# Mutating an antibody Fv against a DUF2635 protein

The target was a DUF2635 domain-containing protein from Burkholderiales.

Target sequence: MKIKPAPGLKVRDPVTKQFIGDEHEADERDLYWHCRLRDGDVVPADSQEEPVDPVTSRNSGAKA

Starting Fv, with the heavy chain (HC) and light chain (LC) each numbered sequentially: VH: EVQLQQSGVELVRAGSSVKMSCKASGYTFTRSLINWVKQRPGQGLEWIGYNFFYFDYEAYNEKFKGKTTLTVDKSSSTAYMQLRSLTSEDSAVYFCARLDMSPGHPEVEYWGQGTTLTVSS VL: DIQMTQIPSSLSASLGDRVSISCRASQDLLDMANWYQQKPDGTIKLLIYFASRLQSGVPSRFSGSGSGTDYSLTISNLEQEDIATYFCQQHFFTYATFGGGTKLEIK

Nothing was tested at the bench, so all structures and all changes in binding described here are computed predictions.

## LC L30V

The first variant shortened LC L30, a CDR-L1 residue that lay against target R12, P14 and Y32, to valine. The mutation was predicted to be advantageous, and this variant became the parent.

Valine kept those neighbors and added target K17, so a compact, branched side chain may have fitted better between the target's loop and helix. Contacts also changed farther away: HC D100 gained a backbone hydrogen bond to target R38, HC G104 lost one to target L37, and LC M32 left target C35. The benefit therefore need not have been entirely local.

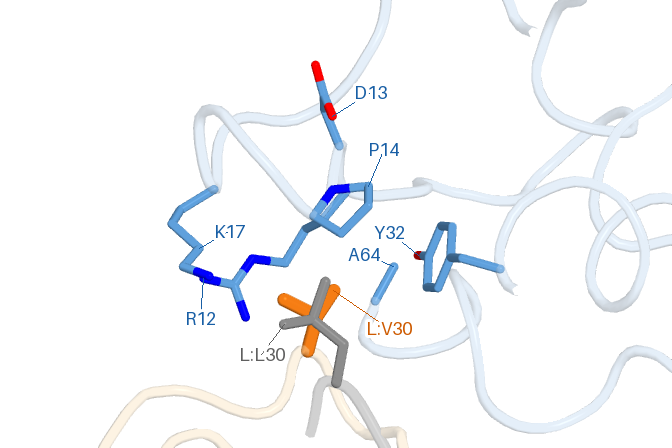
LC L30V is shown with the old side chain in gray, the new one in orange, and target residues including R12, P14, K17 and Y32 in blue. Each close-up shows one of several predicted models, with close polar atoms joined by dashes; some don't hold up in repeat predictions, and the text doesn't count them.

## HC E107W

In CDR-H3, HC E107 packed against target R38 and formed a salt bridge with it, while sitting close to the like charge of target D39. With tryptophan in its place, predicted binding was weaker, and the parent was kept.

The indole lay against target C35 and R38, and HC H105 and P106 gained backbone hydrogen bonds to that arginine. However, the salt bridge was gone, and LC V30 lost contact with target Y32. The new interactions apparently did not repay those losses and the cost of fitting in a bulky ring.

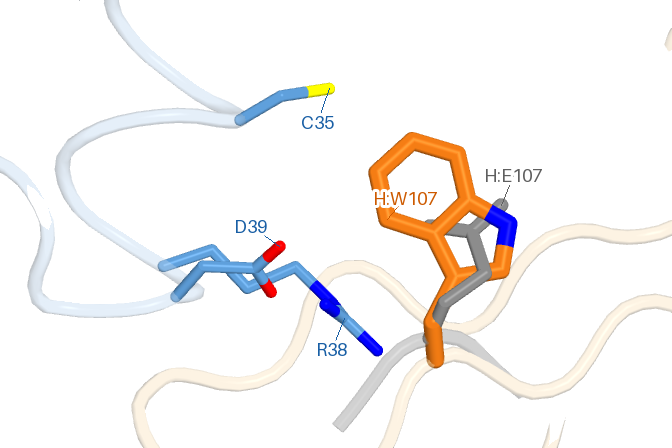
HC E107W is shown beside target C35, R38 and D39.

## HC M101F

HC M101, also in CDR-H3, rested on target H34 and made a backbone hydrogen bond to it. Changing it to phenylalanine was predicted to stabilize the complex, and the mutation was carried forward with LC L30V.

The ring covered target L31, H34 and C35, although the hydrogen bond was no longer seen. Nearby, HC Y54 came onto target H34 and HC V108 onto target R38. That arginine lost its backbone hydrogen bond with HC G104 and its salt bridge with HC E107, which also moved clear of target D39. Broader nonpolar packing on the helix, perhaps helped by less charge repulsion, seems to have outweighed the lost polar contacts.

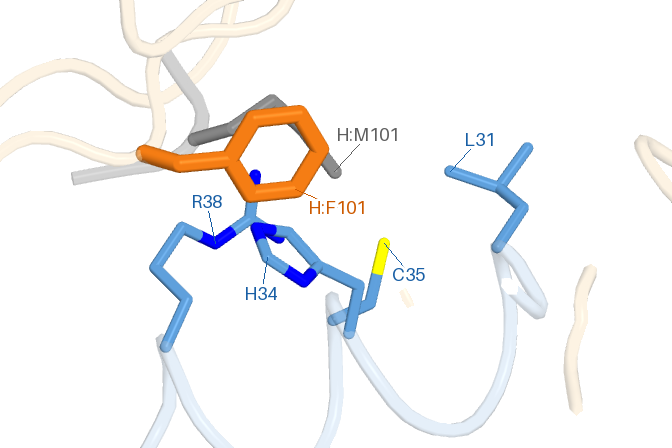
HC M101F is shown with target L31, H34, C35 and R38.

## HC Y57I

This variant put isoleucine at HC Y57, a CDR-H2 residue that leaned on target R29. The mutation was predicted to be tolerated, with no clear gain or loss, and the parent kept its tyrosine.

Isoleucine still reached target R29, while LC V30 picked up target K17 and LC F93 picked up target P14. Either side chain could presumably offer the arginine a nonpolar surface, which suggests that the ring and hydroxyl were dispensable.

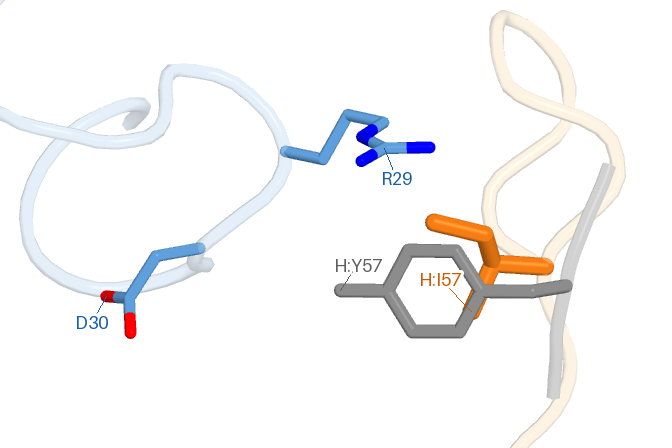
HC Y57I is shown next to target R29 and D30.

## LC R53F

LC R53 in CDR-L2 formed salt bridges with target D39 and D41 and hydrogen bonds to the backbone of target S60 and G61, though it also lay near the positive charge of target R36. Replacing it with phenylalanine was predicted to be severely damaging, so the arginine stayed.

The variant could not be placed reliably on the target, leaving no new contacts to interpret. Phenylalanine can neither pair with carboxylates nor donate side-chain hydrogen bonds, and those interactions were probably worth much more than any relief from repulsion.

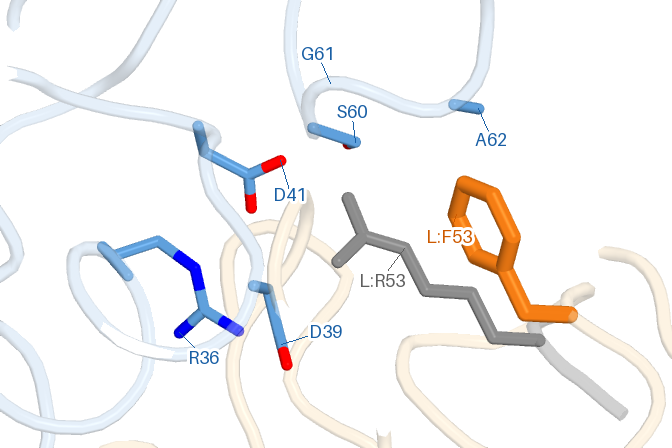
LC R53F is laid onto the parent's pose, with target R36, D39, D41, S60 and G61 nearby.

## LC V30N

LC V30, which touched target R12, P14 and Y32 in the parent, was changed to asparagine. Predicted binding was far weaker, and valine was retained.

No trustworthy binding arrangement emerged. Asparagine is close to valine in size, but its amide is costly to bury without hydrogen-bond partners. Taken with the earlier leucine, this suggested that the site beside the target's proline and tyrosine favored a side chain that was nonpolar as well as small.

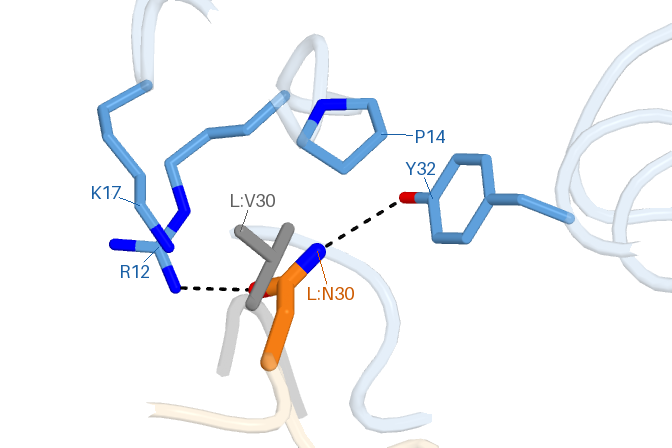
LC V30N is shown among target R12, P14, K17 and Y32.

## HC F55K

The ring of HC F55 in CDR-H2 lay across target E28, R29 and H34. A lysine here was predicted to destabilize the complex greatly, and the parent was unchanged.

The position of this variant on the target was uncertain. Lysine could in principle have paired with target E28, but it would also have brought a positive charge near target R29. Loss of the broad aromatic packing surface was a likely cause as well.

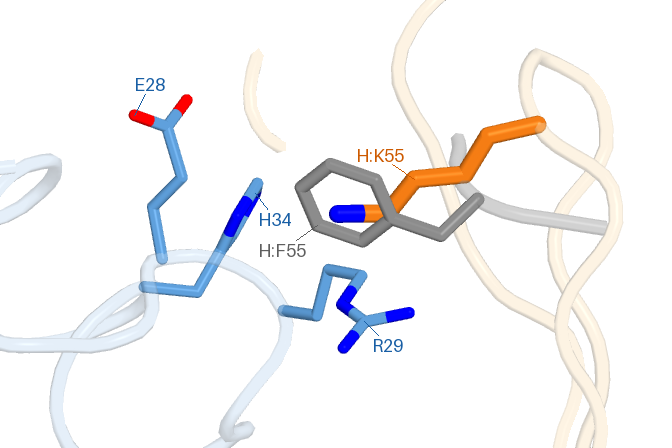
HC F55K is shown with target E28, R29 and H34.

## HC L33S

In CDR-H1, HC L33 made a hydrophobic contact with target L31. Its mutation to serine was predicted to be highly damaging and was not kept.

The modelled complex was too uncertain to show what serine touched. A short hydroxyl side chain would probably have left target L31 poorly covered, so even this modest contact between leucines may have mattered. An effect on the support of the neighboring binder loops was also possible.

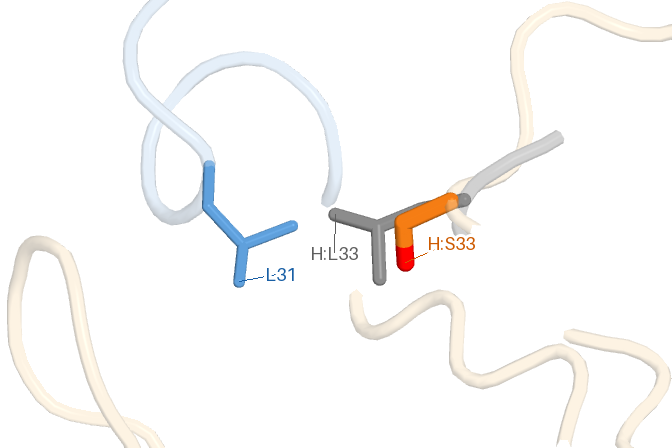
HC L33S is overlaid on the parent's pose beside target L31.

## HC F55S

Serine was next substituted for HC F55, the ring that met target E28, R29 and H34. This variant had much weaker predicted binding than the parent, and phenylalanine remained.

Serine made no consistent contact with the target, and the binding pose moved. Because a small neutral residue and a long charged one both fared badly, the missing ring was a simpler explanation than charge repulsion alone.

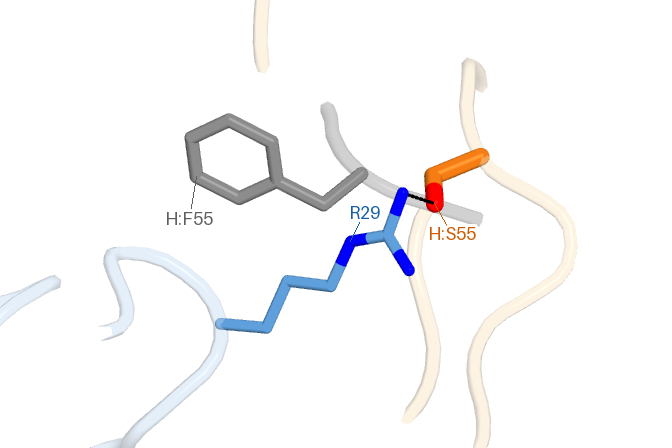
HC F55S is shown near target R29, with the parent laid onto the variant's pose.

## LC F92L

LC F92 in CDR-L3, which sat against target P14, was replaced by leucine. Predicted binding was stronger, and the variant became the parent, now carrying LC L30V, HC M101F and LC F92L.

Leucine held on to target P14 and also reached target Y32. The adjacent LC F93 settled onto that proline as LC V30 drew away from it. The smaller, more flexible side chain may have let the light-chain loops share this hydrophobic patch more comfortably.

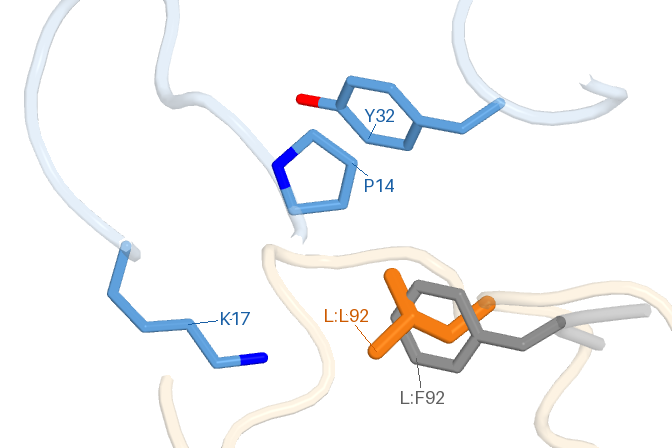
LC F92L is shown with target P14, K17 and Y32.

## LC F50I

In CDR-L2, LC F50 lay against target R36. Isoleucine at this position was predicted to destabilize the complex, and the parent stood.

The new side chain lost the arginine and only grazed target D39 and D41. LC Q27 gained a hydrogen bond to target K17, but LC V30 came off target Y32 and LC H91 came off target L31. An aromatic face can stack against a guanidinium group in a cation–π interaction, and losing that may have loosened the seating of the light chain.

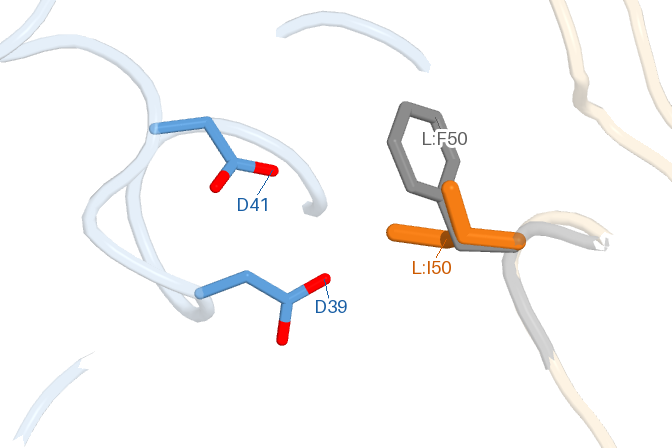
LC F50I is shown near target D39 and D41, with the parent superimposed on the variant's pose.

## HC F52W

This variant enlarged HC F52, a CDR-H2 residue in contact with target H34, to tryptophan. Predicted binding was essentially unchanged, and the mutation was not carried forward.

The indole spread over target R29, D30, L31 and H34, while HC Y54 lost its contact with the histidine. There was evidently room for a larger ring, but the contacts did not explain why the wider coverage brought no benefit.

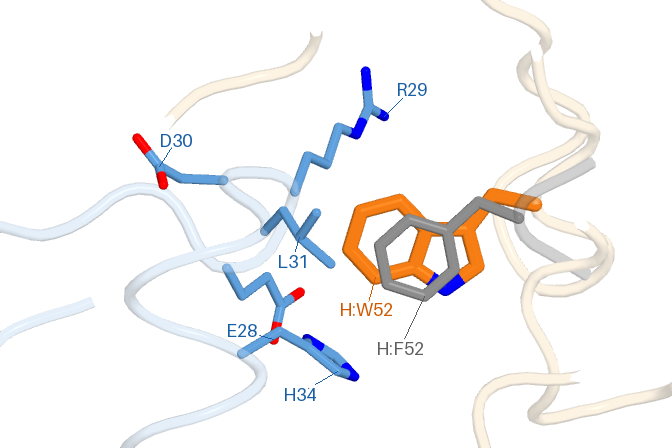
HC F52W is shown among target E28, R29, D30, L31 and H34.

## HC Y54P

HC Y54, another CDR-H2 neighbor of target H34, was changed to proline. The substitution was predicted to be tolerated but offered no clear advantage, so the parent stayed as it was.

Proline only brushed the histidine, and LC H91 lost contact with target L31. The tyrosine's packing was probably peripheral, perhaps because HC F52 and F101 already covered target H34.

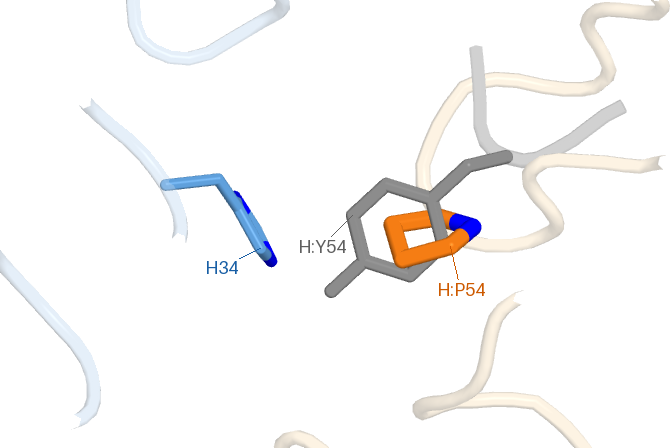
HC Y54P is shown beside target H34.

## HC F101E

HC F101, whose ring rested on target H34 and C35 in this parent, was mutated to glutamate. The change was predicted to be strongly destabilizing and was dropped.

Glutamate made only glancing contact with target H34 and R38, with no salt bridge, and HC Y54 lost its hold on the histidine. With phenylalanine ahead of methionine and glutamate far behind, this helical surface appeared to favor hydrophobic cover despite the arginine nearby.

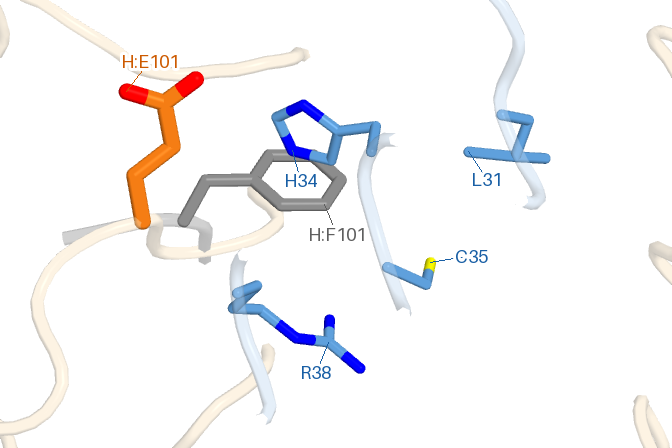
HC F101E is shown with target L31, H34, C35 and R38.

## LC F50L

Leucine was tried in place of LC F50, the CDR-L2 ring against target R36. The mutation was predicted to be damaging, and phenylalanine was retained.

Unlike isoleucine, leucine stayed in contact with the arginine, yet LC H91 again lost target L31. Both aliphatic replacements thus fell short, which suggested that the ring's flat shape or aromatic character mattered beyond simple hydrophobicity.

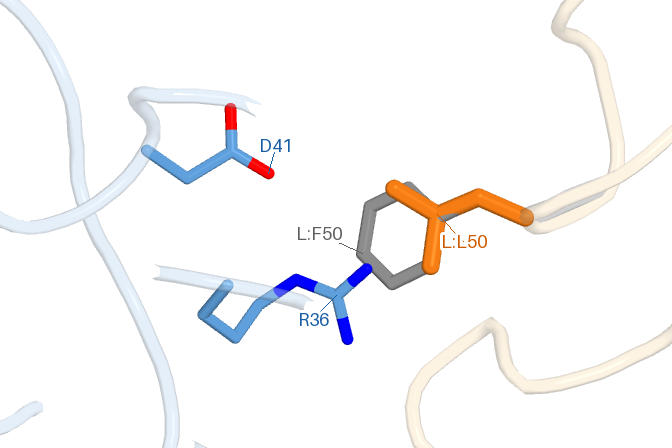
LC F50L is shown near target R36 and D41, with the parent laid onto the variant's pose.

## LC L30V, HC M101F and LC F92L together

The best design combined these three mutations, and its predicted binding was far stronger than that of the starting Fv. Its interface was modelled with confidence.

Final sequence: VH: EVQLQQSGVELVRAGSSVKMSCKASGYTFTRSLINWVKQRPGQGLEWIGYNFFYFDYEAYNEKFKGKTTLTVDKSSSTAYMQLRSLTSEDSAVYFCARLDFSPGHPEVEYWGQGTTLTVSS VL: DIQMTQIPSSLSASLGDRVSISCRASQDLVDMANWYQQKPDGTIKLLIYFASRLQSGVPSRFSGSGSGTDYSLTISNLEQEDIATYFCQQHLFTYATFGGGTKLEIK

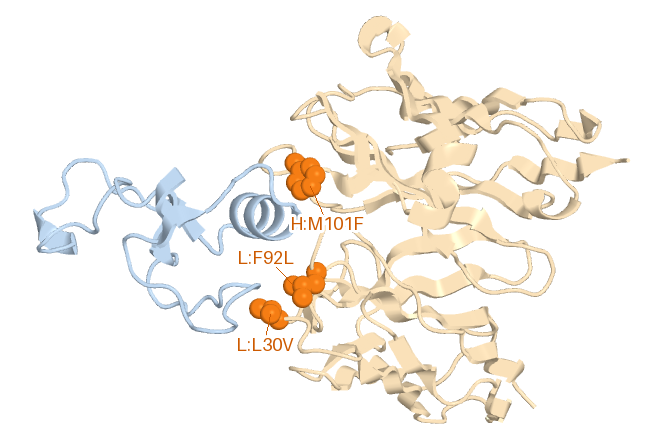
The whole final complex is shown with the target in pale blue, the binder in pale orange, and the side chains of LC V30, HC F101 and LC L92 as orange spheres.

On the heavy chain, the predictions favored nonpolar cover for the target's helix and the loop before it. That meant aromatic rings at HC 101 against target H34 and C35 and at HC 55 against target R29. Leucine was also preferred to serine at HC 33, although it was not among the final design's contacts. HC 52, 54 and 57 were more permissive, each accepting the one substitution tried.

On the light chain, the predictions favored modestly sized aliphatic residues around target P14 and Y32, namely valine at LC 30 and leucine at LC 92. They also favored an aromatic ring at LC 50 for target R36 and arginine at LC 53 for target D39 and D41. LC D28 paired with target R12 in both the starting and final designs, but its contribution was not tested.

The changes to avoid, by these predictions, were polar or charged residues at HC 33, HC 55, HC 101 and LC 30, loss of the LC 50 ring or the LC 53 arginine, and tryptophan at HC 107. Extra bulk alone did not improve predicted binding, and the gains came from exchanging one hydrophobic side chain for another that appeared to fit better.